Side-chain replacements in a minibinder against ribonuclease VapC

An arginine stood out at the binding site on the archaeal ribonuclease VapC, its long, charged side chain lying against both a methionine and a phenylalanine of a 69-residue minibinder. All complexes described here were modeled, and the binding outcomes were predicted from them rather than measured.

Target sequence: MADIVVDTSTVVKWYIPEQHHEQARTLRDDFLNGKHDLCAPALMPFEAVNALNYSGHYDGERLREAANSLDNYGIELVSFGSVGPIAEITNAVDITAYDAAYVALAVERDATAYTADGNLLQDLDGSEYEDTVAHIQTY

Starting binder: NVLSELKRLYLDAIADPGKEISAPEGASPEARAAVEELKKAAEGVDEDNMDEYFEAADKLREVIERESQ

Computed backbone of the complex, before any changes:
């Protein structure tokens, strides 16, 4: 099924040429070419629209159309049937429940989550979850 | 297939505004017209003139959706 979990920090780099946007685009292109599948917690589009809105270059029609395009990628959006696993991860690693949702999905799917969030990776370092998450630069 | 190529074009147009594009071989007349409109809008796109470009891209999205049904 899904090979890869993407978080908001990676997806936003499809739209904003920040550091490591090349690797994020390669992951995107591989997905569009059928090399792997992408999934994310259903909260991801909300975070992405919010991040683009505050980026300084996305407002009005551009923001609306970026959101529409995100809907058209075919990324599997996952609603959790239970939040218990998210709570366990949040407590065990002392990260936000929002970040824990991405980790929990990656564990459930036996997938790698790709992130550009160095703080998340730092928080997971040494935990039982450290191998479920990778920096997008390693893609 | 043609619809997959059009979808890629649409997604790229939103991610990289203003890049040169052309309709894939075999595109329907309606899809070809939408791509041409987007192509012409791309010639004028800049920070102050993005709305026409994105509206043209949205028209392409609508064509793709109709032809996918």
């Amino acid at each position: 099924m899904a090979d890869i979990v993407v978080d908001t920090s990676t997806v936003v780099k499809w739209y904003i040429p920040e550091q490591h946007h090349e690797q994020a685009r390669t992951l995107r292109d591989d997905f569009l070419n059928g090399k792997h599948d992408l999934c994310a917690p259903a909260l991801m589009p909300f975070e992405a629209v919010n991040a683009l809105n505050y980026s300084g270059h996305y407002d009005g029609e551009r923001l609306r159309e970026a959101a529409n395009s995100l809907d058209n990628y075919g990324i599997e959006l996952v609603s959790f049937g239970s939040v218990g696993p998210i709570a366990e991860i949040t407590n065990a690693v002392d990260i936000t429940a929002y970040d824990a949702a991405y980790v929990a999905l990656a564990v459930e799917r036996d997938a790698t989550a790709y992130t550009a969030d160095g703080n998340l990776l730092q928080d997971l370092d040494g935990s039982e979850y450290e191998d479920t998450v990778a920096h997008i630069q390693t893609y | 297939n043609v619809l997959s190529e059009l979808k890629r074009l649409y997604l790229d147009a939103i991610a990289d505004p203003g890049k040169e594009i052309s309709a894939p071989e075999g595109a329907s007349p309606e899809a070809r017209a939408a791509v041409e409109e987007l192509k012409k809008a791309a010639e004028g796109v800049d920070e102050d003139n993005m709305d026409e470009y994105f509206e043209a891209a949205d028209k392409l999205r609508e064509v793709i959706e109709r032809e996918s049904q």

In the starting model, binder helix 1 set L11 against target L32, S69, N72 and Y73, and paired D12 with target R28. Binder helix 3 brought M50 and F54 to the arginine, R62. Each trial changed the baseline, meaning the best design so far, and was compared with it.

Trial 1 tested M50V. The predicted verdict was a loss. M50 had rested on target R62, whereas the valine only grazed target P17 and H57, with the binder in a different pose. A short, branched side chain may have lacked the reach of methionine. The starting design remained the baseline.

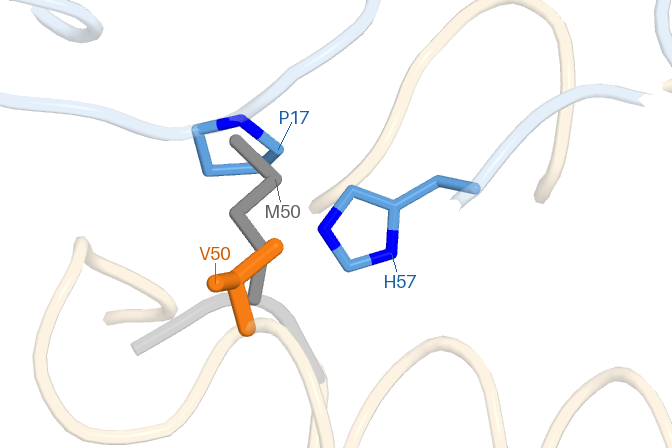
M50V near target P17 and H57, with the old binder laid onto the new pose, the old side chain gray, the new one orange and target residues blue. Throughout, dashed lines are the polar contacts of just the one model drawn; the text follows the consensus of the predictions, so the two can differ.

When F54E was modeled in trial 2, the complex was destabilized. The glutamate on helix 3 still lay against target R62 and E65, but it put a negative charge where an aromatic ring had been, probably a poor trade beside E65. Elsewhere, binder L11 lost target L32, binder I14 lost target A66, and binder D12 approached the like-charged target D29.

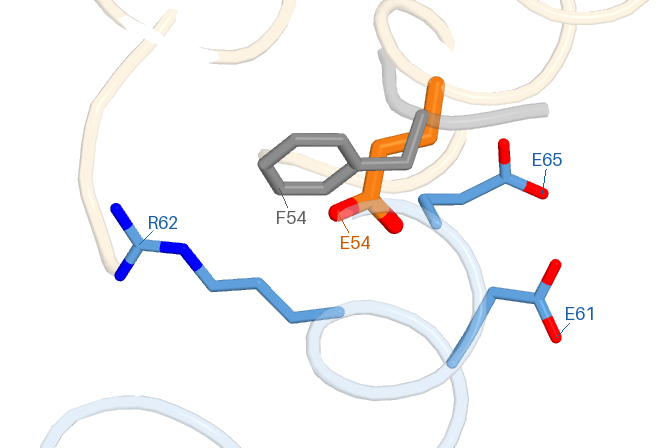
F54E with target E61, R62 and E65.

Relative to the baseline, N49T in trial 3 strengthened the predicted association. Neither asparagine nor threonine at this loop position made a lasting target contact. Nearby, however, binder E47 and D51 gained salt bridges to target R62. The backbone of binder L11 also gained a hydrogen bond to target R28, while binder I14 lost target E65 and A66. Threonine may have adjusted the loop before helix 3 so that the two acids faced the arginine. N49T was carried forward.

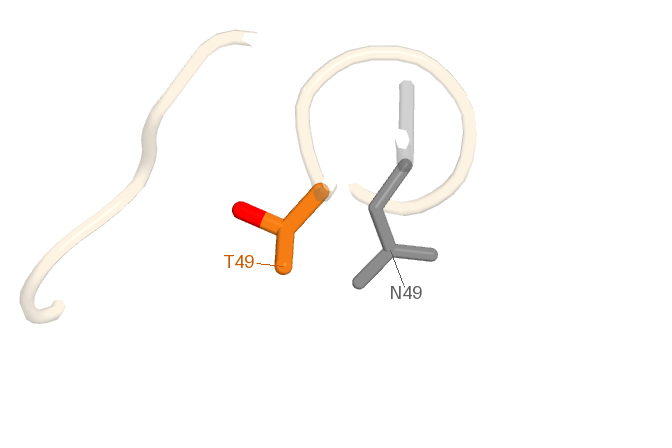
N49T, with no target residue near enough to draw.

In trial 4, predicted binding after D51Q was worse than that of the new baseline. D51, on helix 3, had formed a salt bridge with target R62. Glutamine found no steady partner, and the binder docked differently. A neutral amide can form hydrogen bonds, but apparently could not stand in for the charge.

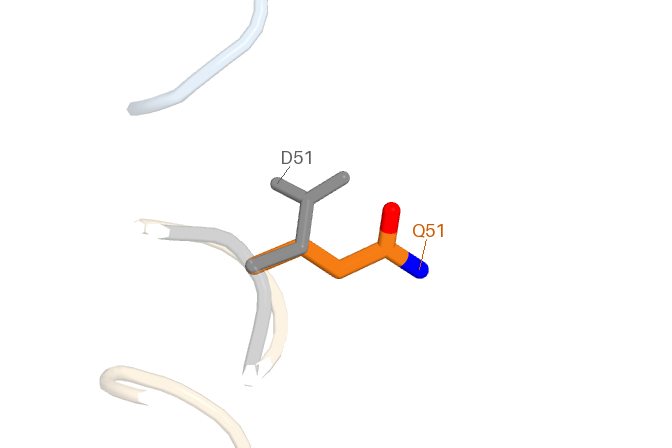
D51Q, with the old binder laid onto the new pose and no target residue nearby.

In trial 5, D51A rendered the binder less potent at binding in the model. Alanine gave up the bridge to target R62 without making another contact, and the pose changed. Alanine generally suits a helix, so the missing carboxylate was a likelier cause than damage to helix 3.

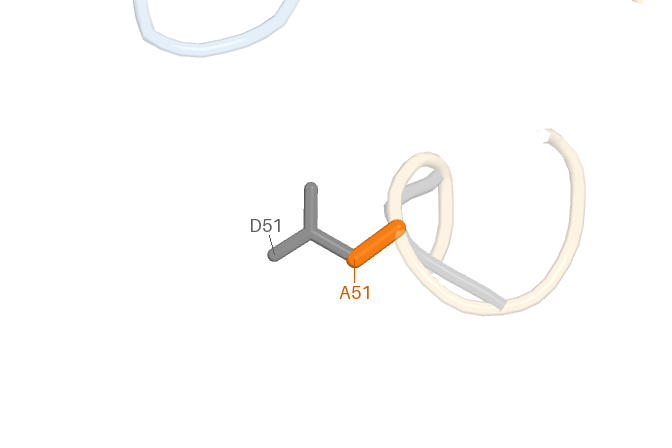
D51A, with the old binder overlaid on the new pose and no target residue in range.

For the L11P variant in trial 6, predicted affinity declined steeply. The leucine had sat against target S69, N72 and Y73, with its backbone hydrogen-bonded to target R28. The proline variant could not be placed on the target with confidence. Proline lacks the amide hydrogen that a helix uses, so it probably distorted helix 1 as well as removing a central contact.

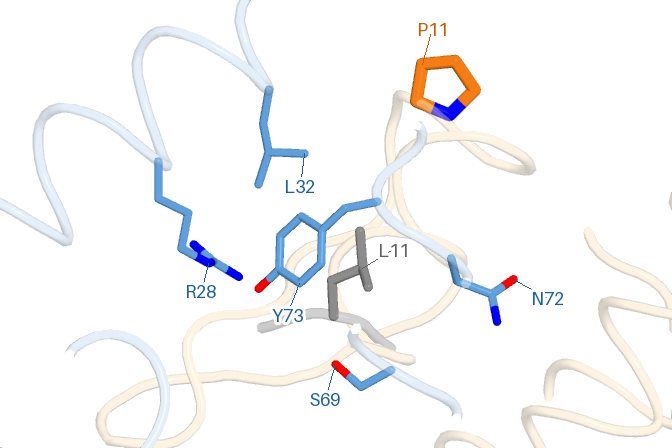
L11P laid onto the earlier design's pose, with target R28, L32, S69, N72 and Y73.

Trial 7 tested R8S, and the computed verdict was a large loss. On helix 1, R8 had lain against target L32 and hydrogen-bonded to target N33, despite the like charge of target R28 close by. Serine bonded to target R28 and D29 instead, and the binder shifted. Binder S4 and K7 took over contact with L32, but binder Y10 lost its bond to the target S69 backbone and its contact with N72, and binder L11 lost its bond to R28. The new hydrogen bonds seemed not to repay that displacement.

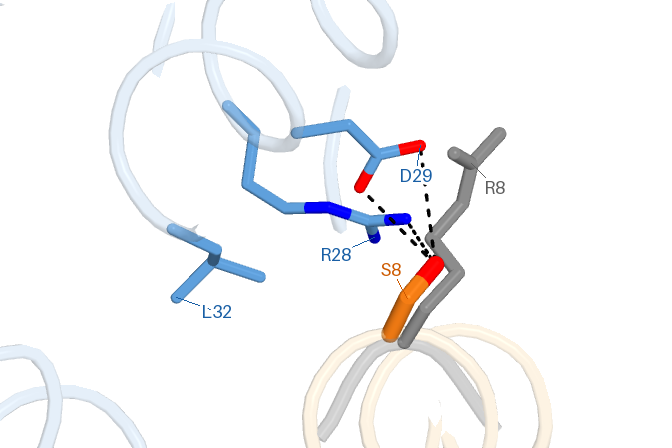
R8S with target R28, D29 and L32, the old binder laid onto the new pose.

When M50V was modeled in trial 8, now alongside the retained N49T, the complex was strongly destabilized. The contact with target R62 again disappeared, and the valine settled against target P17 and H57 in another pose. Both backgrounds suggested that methionine's length and flexibility helped to locate helix 3.

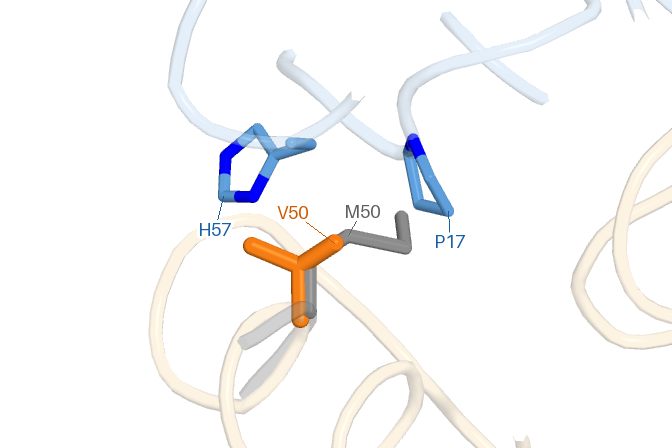
M50V with target P17 and H57, the old binder overlaid on the new pose.

Relative to the baseline, D16W in trial 9 greatly weakened the predicted association. The aspartate, in the loop after helix 1, had only brushed target R25. Tryptophan leaned on target R28, and the binder sat differently. A small acid probably suited this arginine-rich patch better than a bulky ring, although the effects of size and charge could not be separated.

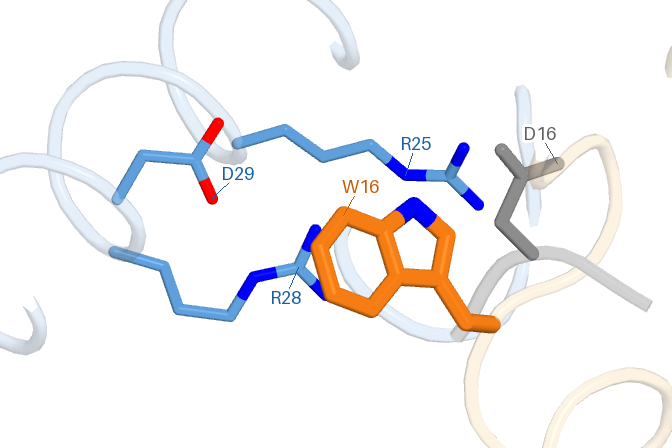
D16W with target R25, R28 and D29.

In trial 10, computed binding after D51Y was far worse than that of the baseline. Tyrosine exchanged the salt bridge with target R62 for contact with target E61. Binder E47 and M50 also let go of R62, and binder D58 lost a hydrogen bond to target N68. As with glutamine and alanine, removing the charge appeared to undo the arrangement around the arginine.

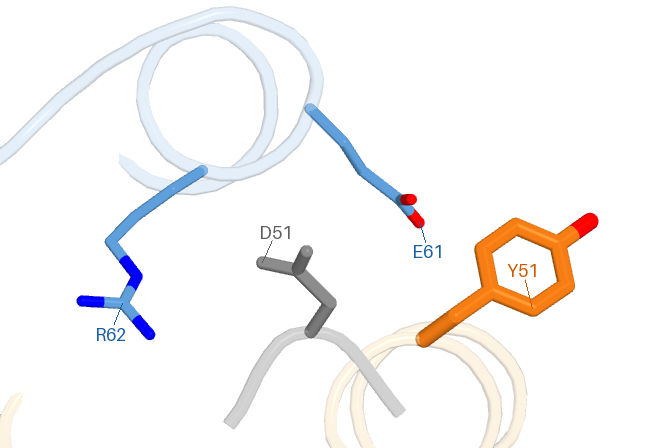
D51Y with target E61 and R62.

In trial 11, A15F was predicted to render the binder much less potent at binding. The alanine, at the end of helix 1, had hydrogen-bonded through its backbone to target R25. No reliable pose emerged with phenylalanine. The helix presumably ran too close to the target here to admit a ring.

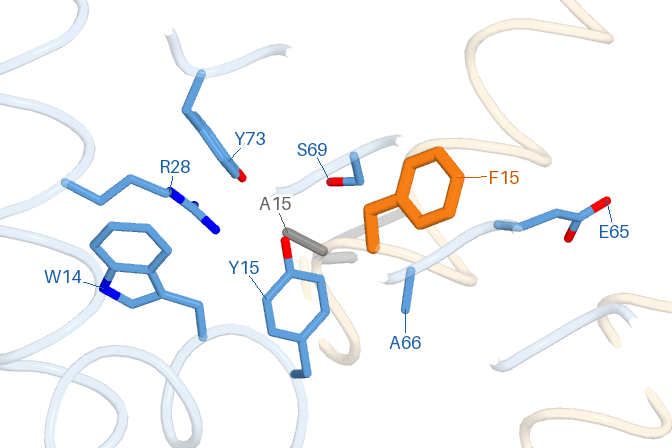
A15F with target W14, Y15, R28, E65, A66, S69 and Y73.

For the R8I variant in trial 12, modeled affinity declined. Isoleucine kept neither the arginine's contact with target L32 nor its hydrogen bond to N33, and the binder took another pose. A hydrophobic side chain alone seemed insufficient without arginine's reach and polar tip.

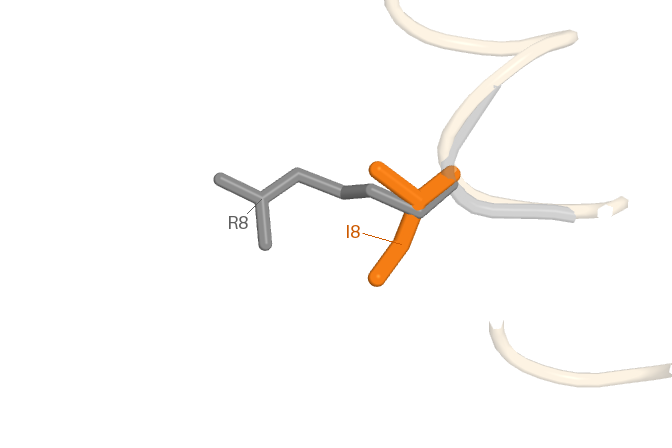
R8I, with the old binder laid onto the new pose and no target residue close by.

Trial 13 tested K7E. The predicted verdict was a loss. In the baseline, this helix 1 lysine had made only glancing contact with target N72. Glutamate held no steady contact, and the pose changed. The charge reversal may have mattered, but so faint a contact did not explain the result.

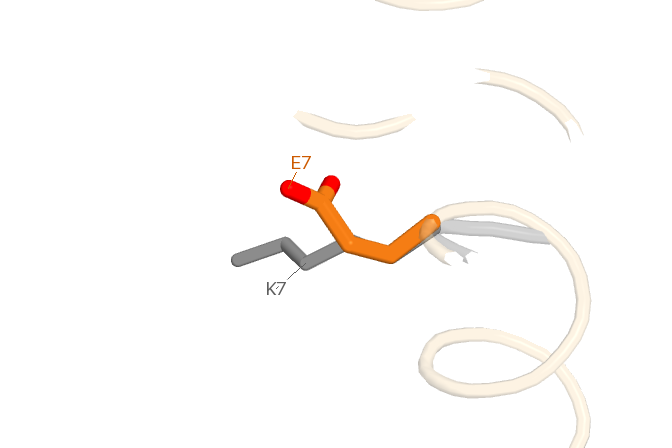
K7E, with the old binder overlaid on the new pose and no target residue near enough to draw.

When L11W was modeled in trial 14, the complex was destabilized. Leucine's contacts with target S69, N72 and Y73 and its backbone bond to R28 were lost, and tryptophan found no lasting partner in the altered pose. Its double ring was probably too large for the space.

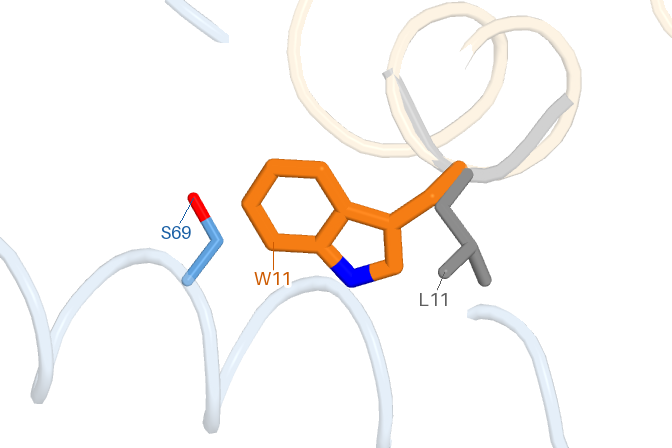
L11W with target S69, the old binder laid onto the new pose.

Relative to the baseline, E20S in trial 15 weakened the computed association. The binder docked differently, yet neither residue at this loop position touched the target consistently. The contacts offered no explanation.

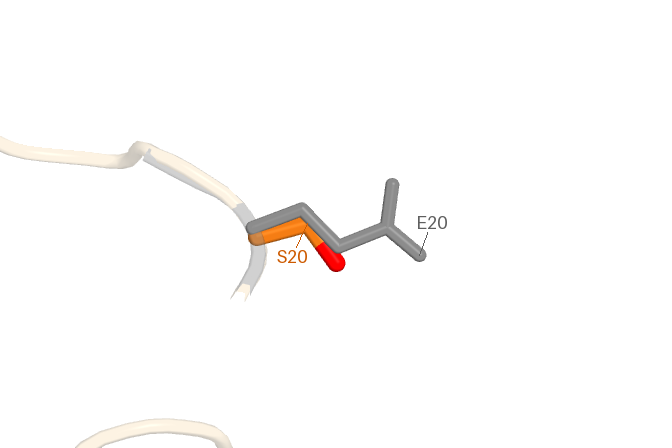
E20S, with the old binder laid onto the new pose and no target residue in range.

In trial 16, predicted binding after F54H was far worse than that of the baseline. Phenylalanine had rested on target Y58, R62 and E65. In a new pose, histidine lay against target H57, Y58 and R62, and hydrogen-bonded to R62 and the H57 backbone. Together with F54E, this suggested that the position needed a nonpolar ring against the carbon stems of the target's charged side chains more than it needed polar bonds.

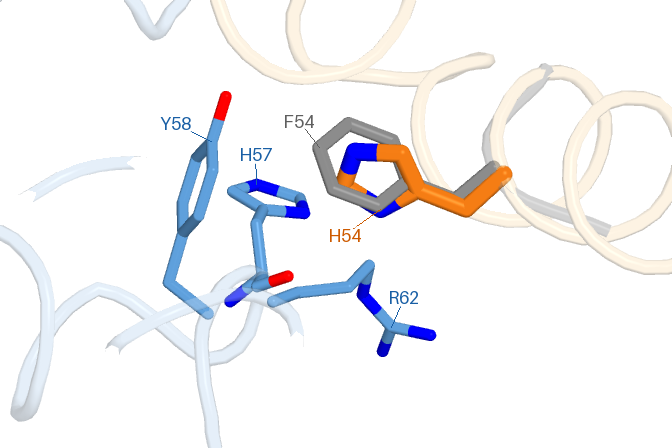
F54H with target H57, Y58 and R62, the old binder overlaid on the new pose.

In trial 17, R8G rendered the binder less potent at binding in the model. With no side chain, the position lost target L32 and N33, and the pose changed. Glycine may also have loosened helix 1, though what it shared with serine and isoleucine was the loss of arginine's long, charged side chain.

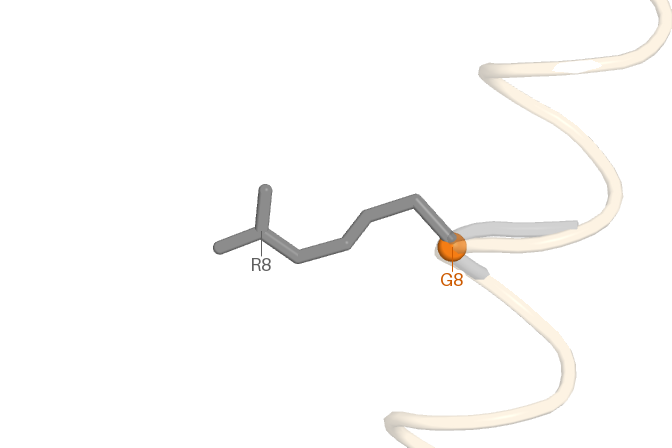
R8G, with the old binder laid onto the new pose and no target residue nearby.

For the L11F variant in trial 18, predicted affinity improved. Phenylalanine kept the contacts with target S69, N72 and Y73 and also reached L32, though the backbone bond to R28 was lost. Binder R8 left target L32 and N33 and moved clear of the like-charged R28. Meanwhile, binder S4 met target N33, binder K7 met target L32, and binder D12 gained a salt bridge to target R25. A single ring probably filled the space better than leucine without the bulk of tryptophan. L11F joined N49T in the baseline.

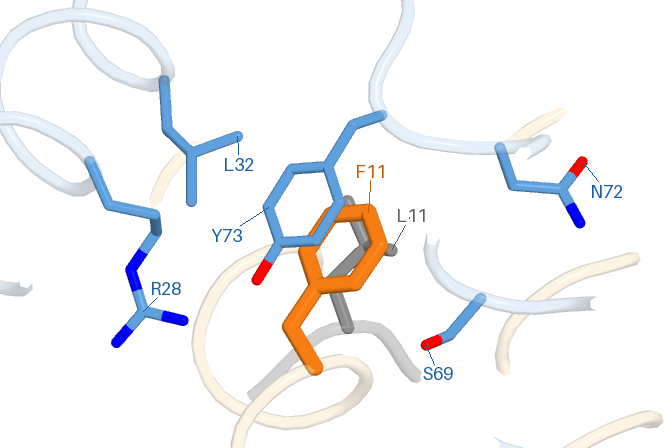
L11F with target R28, L32, S69, N72 and Y73.

Trial 19 tested D12L, and the computed verdict was a large loss. From helix 1, the aspartate had formed salt bridges with target R25 and R28. Leucine made no steady contact, and the binder moved to another pose. A nonpolar side chain could not pair with those arginines, which had likely helped to anchor the helix.

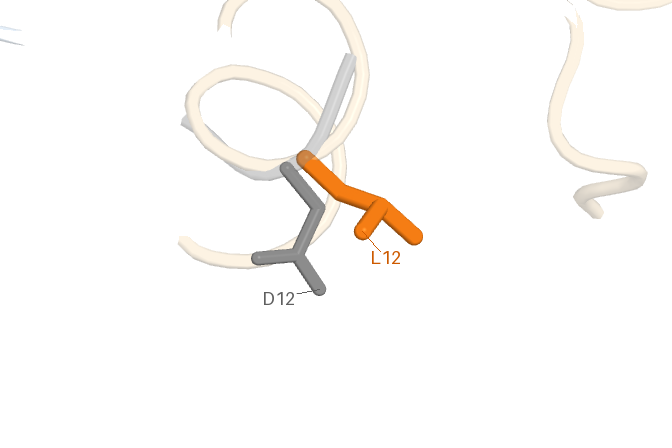
D12L, with the old binder overlaid on the new pose and no target residue close by.

The best design overall carried N49T and L11F. It was predicted to bind far better than the starting design, and its interface was modeled with confidence.

Final binder: NVLSELKRLYFDAIADPGKEISAPEGASPEARAAVEELKKAAEGVDEDTMDEYFEAADKLREVIERESQ

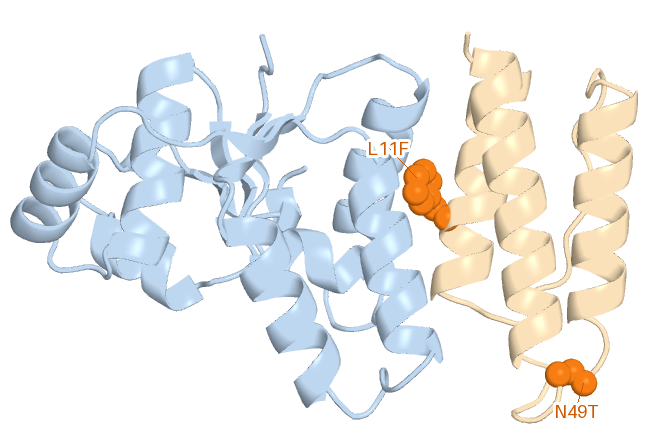
The final complex, with the target pale blue, the binder pale orange and the side chains from N49T and L11F as orange spheres.

The predictions favored a binder with hydrophobic anchors on two helices. On helix 1, position 11 did best as phenylalanine against target L32, S69, N72 and Y73, flanked by binder Y10 and I14. They also favored an acid at binder position 12 for target R25 and R28, a small residue at 15, and aspartate at 16, which paired with R25 in the final model. On helix 3, they favored the nonpolar ring of F54 across target E61, R62 and E65, with threonine at 49 in the preceding loop.

Binder R8, M50 and D51 beat every replacement tried, but those trials preceded L11F. In the final model, R8 and M50 were no longer among the interface contacts, and D51 lay beside target E61 rather than R62, so these preferences were less certain. The predictions argued against proline or tryptophan at 11, bulky rings at 15 and 16, polar residues at 54, and removing acids that faced the target's arginines. The losses at binder K7 and E20 also cautioned against assuming that a residue with little target contact was free to change.